The target is a universal stress protein from Enterococcaceae.

Target sequence: MLEAQEYRSILVGTDGSEQAQQAFEKAVSVAKRNNAEIVVAHIIENKLYGGTMAFSTFSPDVVQEETNQAKELLESYKKIAKDLGYDRVKVTLEFGSPKVMMATELPEKYNTDLIMVGQSGLNAVERLVMGSVSDHIIRTAPCDVLVVRPE

Starting binder sequence: DEDEEFEREAIRKRILYRMRLLKEALENGKLSISEVKIGLEKVLKIAEKFKNDEREELVEEFERELDKLQ

Here is the predicted structure of the unmutated complex.
């Protein structure tokens, strides 16, 4: 009985930022060592601001443009992984609360056993401050969480 | 193809999420039932790309959720 694959399914969230891309590149490195599937999720959160705001954002043209931009972003991640030599990457566009999606819904859906998140940092005094989504994931996720520090 | 499937699923997920937000807003008193019905009409405008039976399924699911709020 020789070796066990520690991780089989890695979940990475992205908002298109440089920090999210750095977290993903590290996820590729981890996935290679584990032969793991990576799921890259982009989560769009639409908020209601009373009755008027609930109705003003439903233009089909705006919805189509937002969908196209999200698709392009997610496809760029598949290209990054391919350039790094890894092809077990799935992408998904989701709508909801990033906290709930990353900590609860997506891990259940994909049987996630590692969540990789970027860290939100500011200046030297605040470099240890975590983003509210990352903090929530660490507190509530059903599996291991790896926080990727910015370079 | 895969691109068309991605777009269809994304739009479906968006519609379902917006319906959930409308339901939650009604439950929390942030919207009246008349405002929720107006919101639903706008959400279904986005669904014009779907076949009629797909739109009807979405509406039926939403109406079931609203009935639970009586």
């Amino acid at each position: 009985m020789l070796e066990a694959q520690e991780y089989r399914s890695i979940l990475v969230g992205t908002d298109g930022s440089e920090q999210a891309q750095q977290a993903f590149e590290k996820a590729v490195s981890v996935a290679k060592r584990n032969n793991a599937e990576i799921v890259v999720a982009h989560i769009i959160e639409n908020k209601l601001y009373g009755g008027t705001m609930a109705f003003s954002t439903f233009s089909p043209d705006v919805v189509q443009e937002e969908t196209n931009q999200a698709k392009e972003l997610l496809e760029s991640y598949k290209k990054i992984a391919k350039d790094l030599g890894y092809d077990r990457v799935k992408v998904t566009l989701e709508f909801g609360s990033p906290k709930v999606m990353m900590a609860t819904e997506l891990p259940e859906k994909y049987n996630t056993d590692l969540i990789m998140v970027g860290q939100s940092g500011l200046n030297a005094v605040e470099r240890l401050v975590m983003g509210s989504v990352s903090d929530h994931i660490i507190r509530t996720a059903p599996c291991d969480v790896l926080v990727v520090r910015p370079e | 193809d895969e691109d068309e499937e991605f777009e269809r699923e994304a739009i479906r997920k968006r519609i379902l999420y917006r319906m959930r937000l409308l339901k939650e807003a009604l439950e929390n008193g942030k919207l009246s039932i008349s405002e929720v019905k107006i919101g639903l009409e706008k959400v279904l405008k986005i669904a014009e790309k779907f076949k009629n039976d797909e739109r009807e399924e979405l509406v039926e699911e939403f109406e079931r959720e609203l009935d639970k709020l009586q």

Every structure here, and every verdict on whether a replacement helps, hurts or preserves binding, is computed rather than measured.

## Step 1: F6L + R20A

In the binder's first helix, F6 rests against target K71, L74 and L93, while R20 forms a salt bridge with target E105. The F6L + R20A variant is dropped, as it is predicted to bind much worse. It has no reliable placement on the target. A smaller hydrophobic side chain or a lost charge pair could be responsible. The starting design remains the parent sequence, the best so far, on which the next step builds.

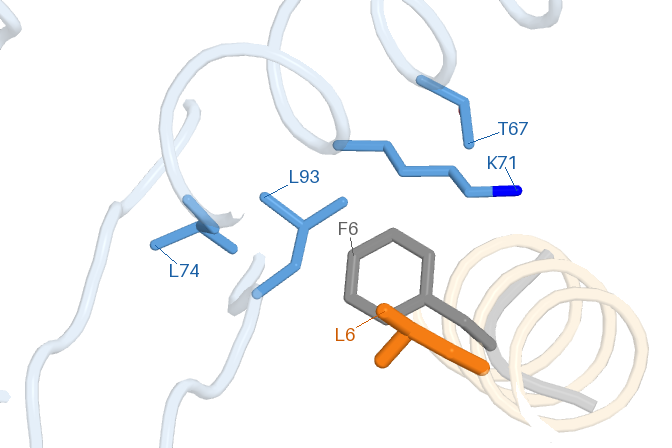
F6L, with the old side chain in gray, the new one in orange, and target T67, K71, L74 and L93 in blue. The close-ups each come from a single predicted structure, whose polar contacts are dashed; the description keeps to bonds found in a majority of the models.

## Step 2: D3A + A10T + K45A

All three binder residues make only glancing contact: D3 with target K71, A10 with target T67, L93 and F95, and K45, in the second helix, with target P60. There is reason to expect that these replacements make binding much weaker. No dependable complex emerges, and such light contacts do not explain so large a loss.

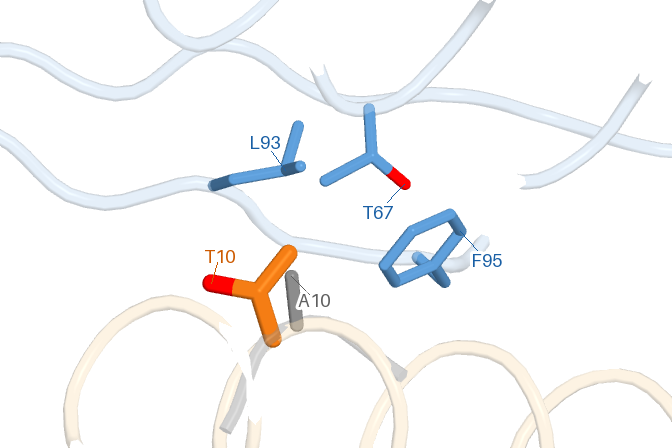
A10T, overlaid on the parent's pose, with target T67, L93 and F95.

## Step 3: E35F

E35, in the binder's second helix, lies against target F55. Assuming the binder acquires E35F, the complex is predicted to be far less stable. Pairing two aromatic rings sounds attractive, but the model cannot settle on a binding position. The rigid ring may fit poorly at this spot.

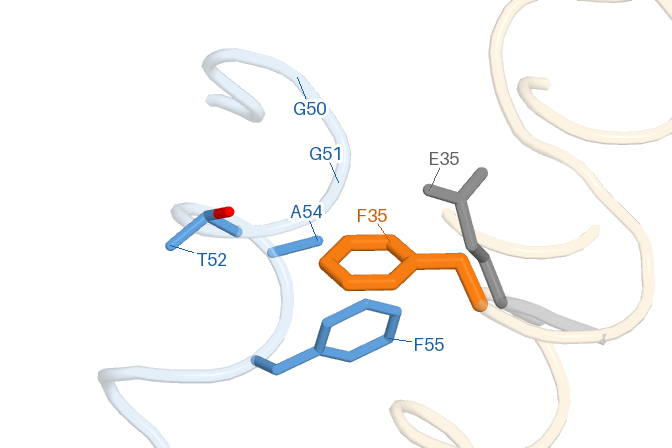
E35F, overlaid on the parent's pose, with target G50, G51, T52, A54 and F55.

## Step 4: F6Q

This step changes only binder F6, the ring lying against target K71, L74 and L93. For F6Q, the model expects binding to fall sharply, and finds no convincing complex. Two leucines and the carbon chain of a lysine make a greasy patch, which a polar glutamine probably covers poorly.

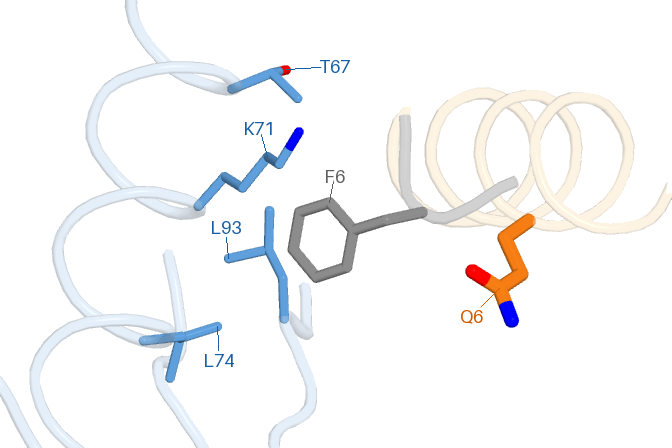
F6Q, overlaid on the parent's pose, with target T67, K71, L74 and L93.

## Step 5: A10R + L21M + E35I

Binder A10 grazes target T67, L93 and F95, L21 meets target L48, and E35 meets target F55. The A10R + L21M + E35I variant is discarded, with much worse predicted binding. Its placement is uncertain. A long, charged arginine may not suit alanine's largely nonpolar surroundings, but any of the three could be at fault.

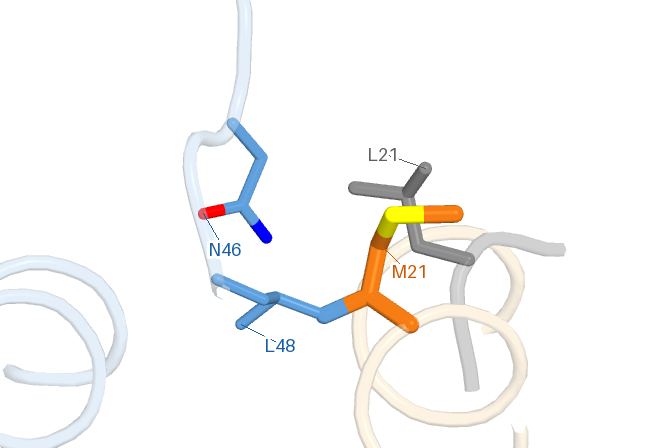
L21M beside target N46 and L48.

## Step 6: L31V + E35K + I38Y

The binder's loop residue L31 brushes target G51 and A54, while E35 and I38 both contact target F55. There is reason to expect that these replacements leave binding about as strong as before, so the parent sequence stays.

None of the new residues holds a steady contact, and binder R20 loses its salt bridge. Meanwhile, binder R14 reaches target F58, and binder I46 reaches target S59 and P60. The gains may offset the losses.

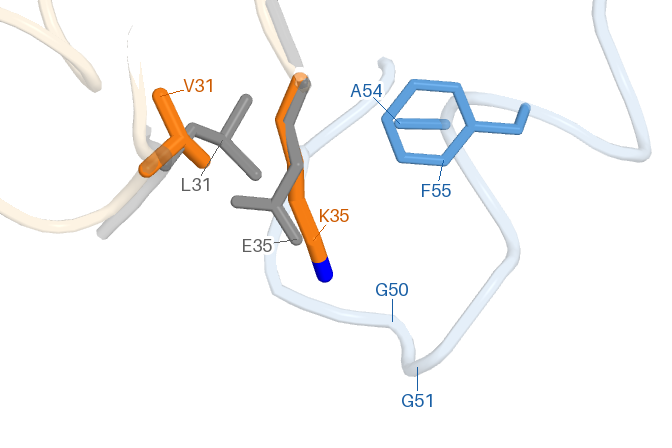
L31V + E35K near target G50, G51, A54 and F55.

## Step 7: R14F

R14, in the binder's first helix, lies across target V63 and F95 and forms a salt bridge with target E66. If the binder acquires R14F, the complex is expected to be more stable, and the replacement enters the parent sequence.

F14 gives up the salt bridge, keeps V63 and F95, and adds target F58. A ring among three hydrophobic side chains appears to be worth more here than the charge pair.

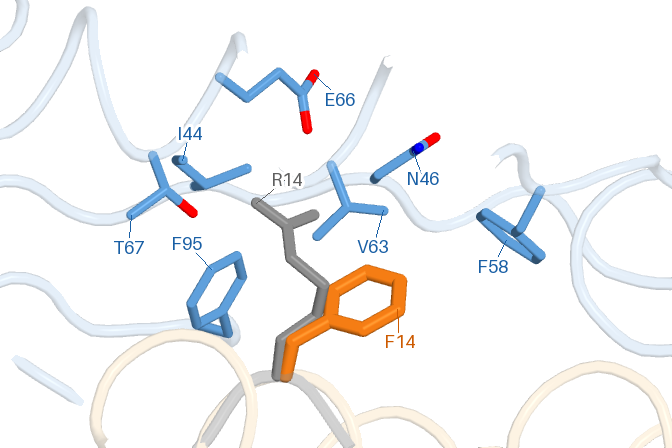
R14F among target residues including F58, V63, E66 and F95.

## Step 8: D3E + A10I + E35H

Binder D3 now forms a salt bridge with target K71, A10 still skims target T67, L93 and F95, and E35 has no steady partner. For D3E + A10I + E35H, the model expects binding to fall.

I10 makes fuller contact with target T67, K71, L93 and F95, but binder F6 loses L93. E3 lets go of K71, which pairs with binder E7 instead, and H35 only grazes target F55. Isoleucine may crowd F6, although this step does not isolate it.

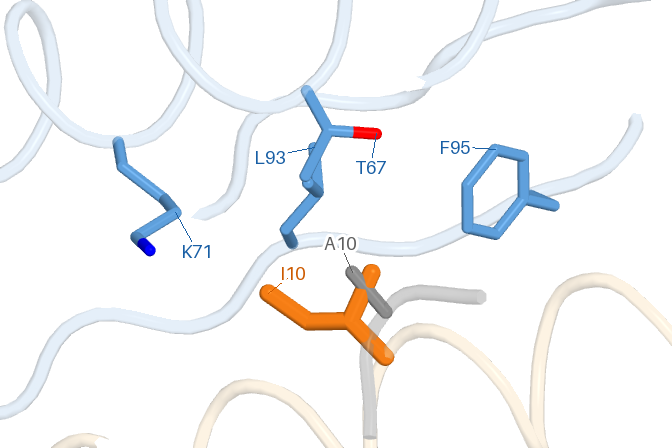
A10I with target T67, K71, L93 and F95.

## Step 9: V43L

V43, in the binder's second helix, has no lasting contact with the target. The V43L variant is a keeper, predicted to bind better.

Longer by one carbon, leucine reaches target F58, and the binder shifts. Its I11 gains target V63, E7 gains target T67, F14 trades F58 for target V62, and R20 loses target E105. The extra hydrophobic reach probably helps, directly or through the shift.

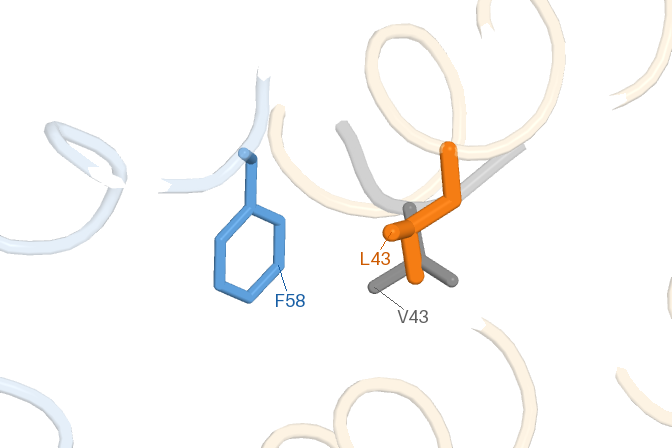
V43L beside target F58.

## Step 10: D3Y + E35I + I46S

Binder D3 pairs with target K71, E35 lightly touches target F55, and I46 in the second helix covers target F58, S59 and P60. There is reason to expect that this combination makes binding much weaker. No trustworthy arrangement is found. Swapping hydrophobic cover for a small, polar serine is a plausible cause, though the other replacements may contribute.

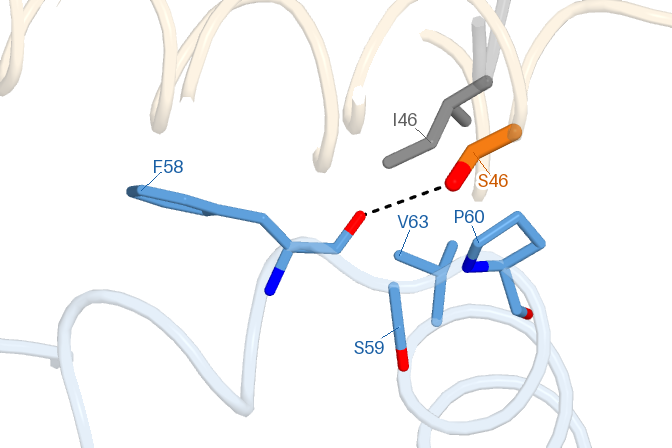
I46S with target F58, S59, P60 and V63.

## Step 11: L21Q + L31F + I46V

Binder L21 contacts target N46 and L48, L31 contacts target F55, and I46 spans target F58 to P60. With all three replacements, the complex is predicted to be more stable, and they are carried forward.

Q21 keeps L48 and donates a hydrogen bond to the backbone of N46, which leucine's side chain cannot do. F31 spreads over target L48, G50 and F55, while V46 retains P60. Binder Y17 and R18 also find new backbone partners in target E45 and N46. Together, the changes seem to suit a loop offering both polar backbone and greasy side chains.

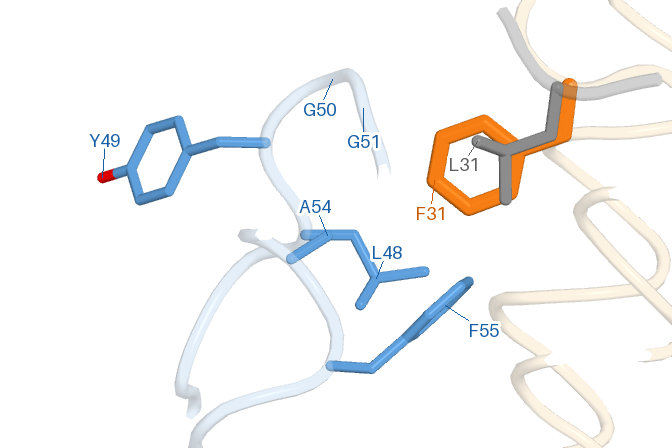
L31F with target L48, Y49, G50, G51, A54 and F55.

## Step 12: E7A + Y17F + K42R

Binder E7 hydrogen-bonds to target Q64. Y17 bonds to the backbone of target E45 and lies on target F95 and G96, and K42 leans on target F55 and F58. For E7A + Y17F + K42R, the model expects binding to fall.

A7 cannot make its predecessor's bond, and F17, lacking the hydroxyl, keeps only F95 and G96. Binder K49 also loses a salt bridge to target D61. R42 adds a bond to the backbone of F55, apparently too little to compensate.

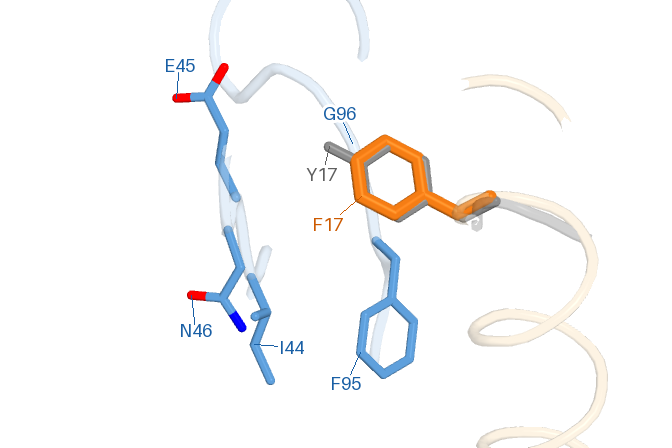
Y17F with target I44, E45, N46, F95 and G96.

## Step 13: R18N + R55M

Binder R18 hydrogen-bonds to target T57 and the backbone of target N46, and touches target F58. R55, in the binder's third helix, has no steady target contact. The R18N + R55M variant is kept, with better predicted binding.

N18 retains only F58, and M55 finds no partner. Binder Y17 loses target E45, but Q21 gains a bond to the backbone of target L48, and binder L22 settles against that same leucine. A shorter residue at 18 may let its neighbors approach, though an indirect effect of M55 remains possible.

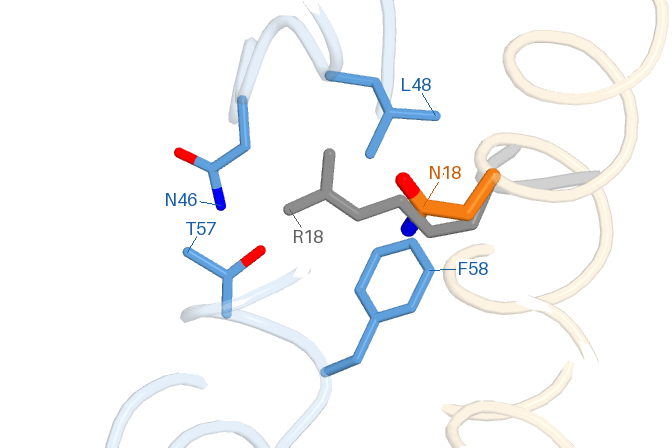
R18N with target N46, L48, T57 and F58.

## Step 14: D1S + A25L + K49Y

Neither D1, at the binder's tip, nor A25, in its first helix, steadily touches the target. Binder K49 contacts target P60 and pairs with target D61. There is reason to expect that these replacements make binding stronger, and all three join the parent sequence.

L25 takes over target L48 from binder F31. The new tyrosine stays on P60 without the salt bridge, and S1 remains free. Better nonpolar coverage is a likely reason, but the credit cannot be divided.

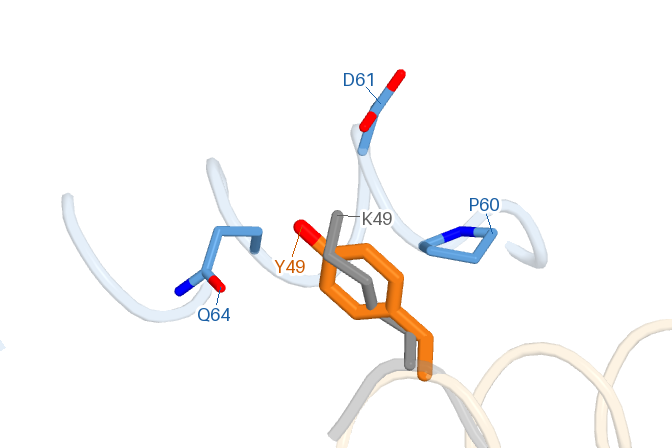
K49Y with target P60, D61 and Q64.

## Step 15: N18D

Binder N18 sits against target F58. Assuming the binder acquires N18D, the modelled complex will be much less stable.

D18 only skims target L48, F55 and F58. Binder L22 loses L48 and binder I38 loses F55, although new hydrogen bonds appear elsewhere. Aspartate is almost the same size as asparagine, so the likely problem is a negative charge in hydrophobic surroundings.

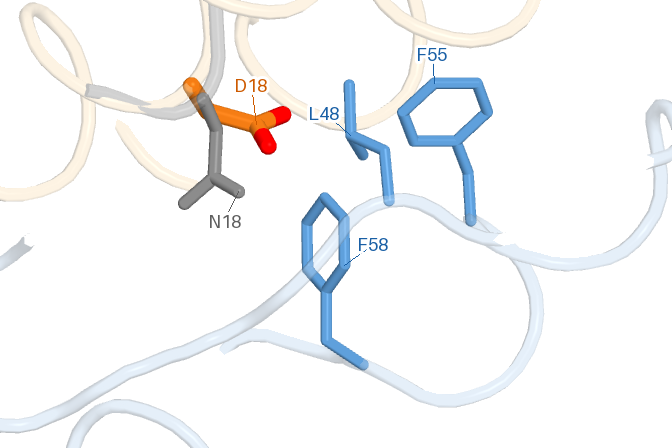
N18D with target L48, F55 and F58.

## Step 16: E7D + L22D + G39S

Binder E7 bonds to target Q64, L22 lies against target L48 and F55, and G39 just meets target F55 and F58. For E7D + L22D + G39S, the model expects binding to drop steeply.

D22 and S39 hold no steady contacts, and binder N18 loses F58. D7 pairs with target K71, which binder D3 releases. Charge beside the hydrophobic loop is again a suspect, though L22D is not tested alone.

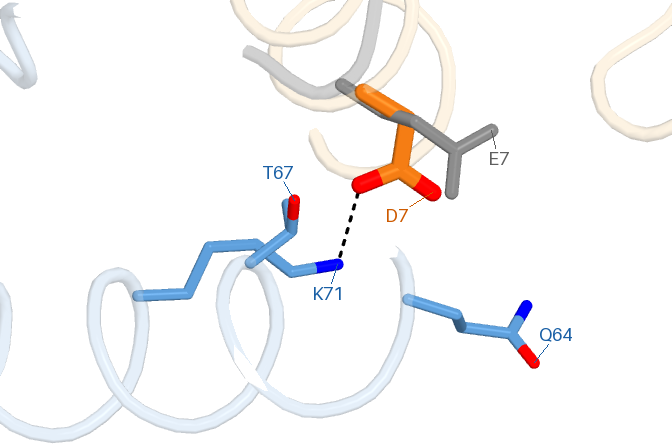
E7D with target Q64, T67 and K71.

## Step 17: N18R + Q21L + L43V

This step restores three starting residues. Binder N18 and L43 touch target F58, while Q21 bonds to the backbones of target N46 and L48. The N18R + Q21L + L43V variant is dropped, as it is predicted to bind worse.

R18 and V43 still reach F58, but L21 has no steady contact, and binder L22, I38 and F50 each lose a partner. The missing backbone bonds probably contribute, as may the shorter side chain at 43.

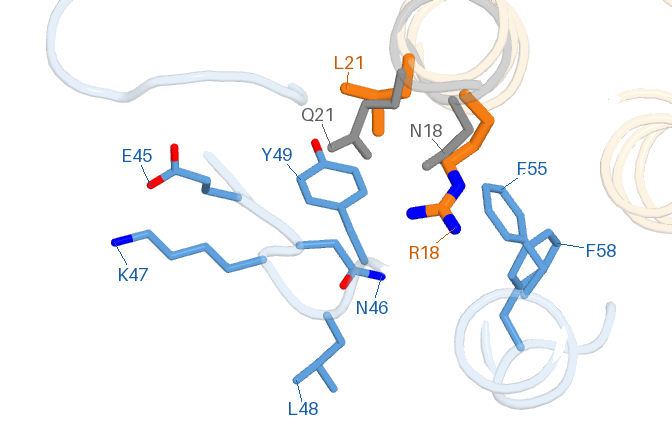
N18R + Q21L with target E45 through Y49, F55 and F58.

## Step 18: F14L + L43A

Binder F14 nestles among target F58, V63 and F95, and L43 also meets F58. There is reason to expect that F14L + L43A makes binding weaker.

Both smaller residues keep their partners, while binder L22 loses target F55 and binder K42 gains a bond to its backbone. Smaller side chains can touch the same residues yet bury less surface, which may explain the decline.

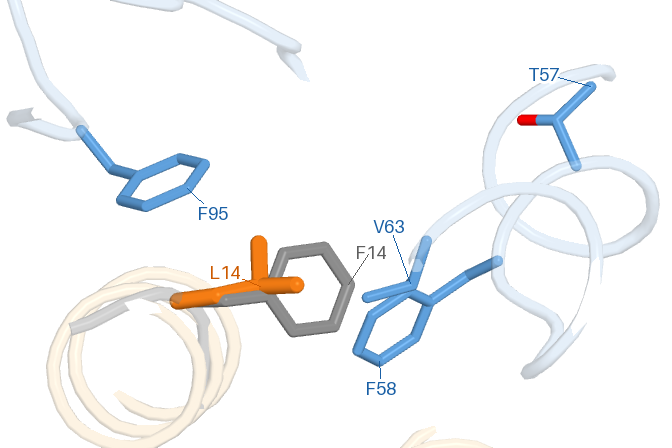
F14L with target T57, F58, V63 and F95.

## Step 19: D3R

Binder D3 lies against target K71 and forms a salt bridge with it. If the binder acquires D3R, the complex is expected to be about as stable as before, so the parent sequence stays. R3 still touches K71 despite the reversed charge, suggesting that this salt bridge contributes little.

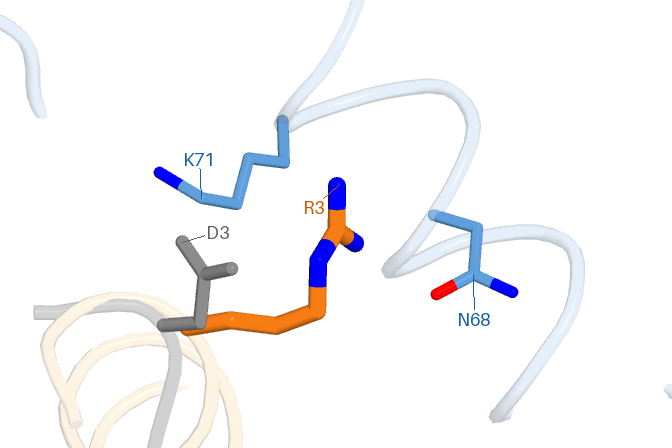
D3R with target N68 and K71.

## What this target wants

The best design is the one from step 14, predicted to bind far better than the start and modelled with a confident interface. It carries D1S + R14F + R18N + L21Q + A25L + L31F + V43L + I46V + K49Y + R55M.

Final binder sequence: SEDEEFEREAIRKFILYNMRQLKELLENGKFSISEVKIGLEKLLKVAEYFKNDEMEELVEEFERELDKLQ

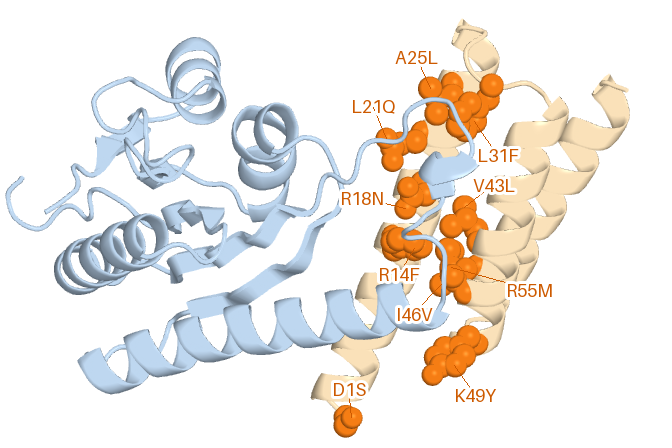
The final complex, with the target in pale blue, the binder in pale orange, and side chains that differ from the start as orange spheres.

Above all, the predictions favor large hydrophobic side chains on the target's nonpolar patches. Single replacements support binder F6 against target K71, L74 and L93, binder F14 among target F58, V63 and F95, and binder L43 on target F58. Combined replacements suggest that binder L22, L25 and F31 suit the loop around target L48 and F55, and that binder V46 and Y49 suit target P60.

The favored polar contacts often involve the target's backbone: binder Q21 bonds to target N46 and L48, and binder Y17 to target E45, though neither position is tested alone. Binder K13 engages target T92 through F95 but is never varied.

The predictions argue against shrinking the hydrophobic anchors, putting glutamine at binder position 6 or phenylalanine at 35, and placing an acid at 18 or, less certainly, 22. They favor a compact, neutral asparagine at 18. Alanine is the safer choice at 10, since every larger residue there comes in a losing combination. Salt bridges appear more negotiable: the one from position 3 can go at little predicted cost, and the one from position 14 is worth trading for an aromatic ring.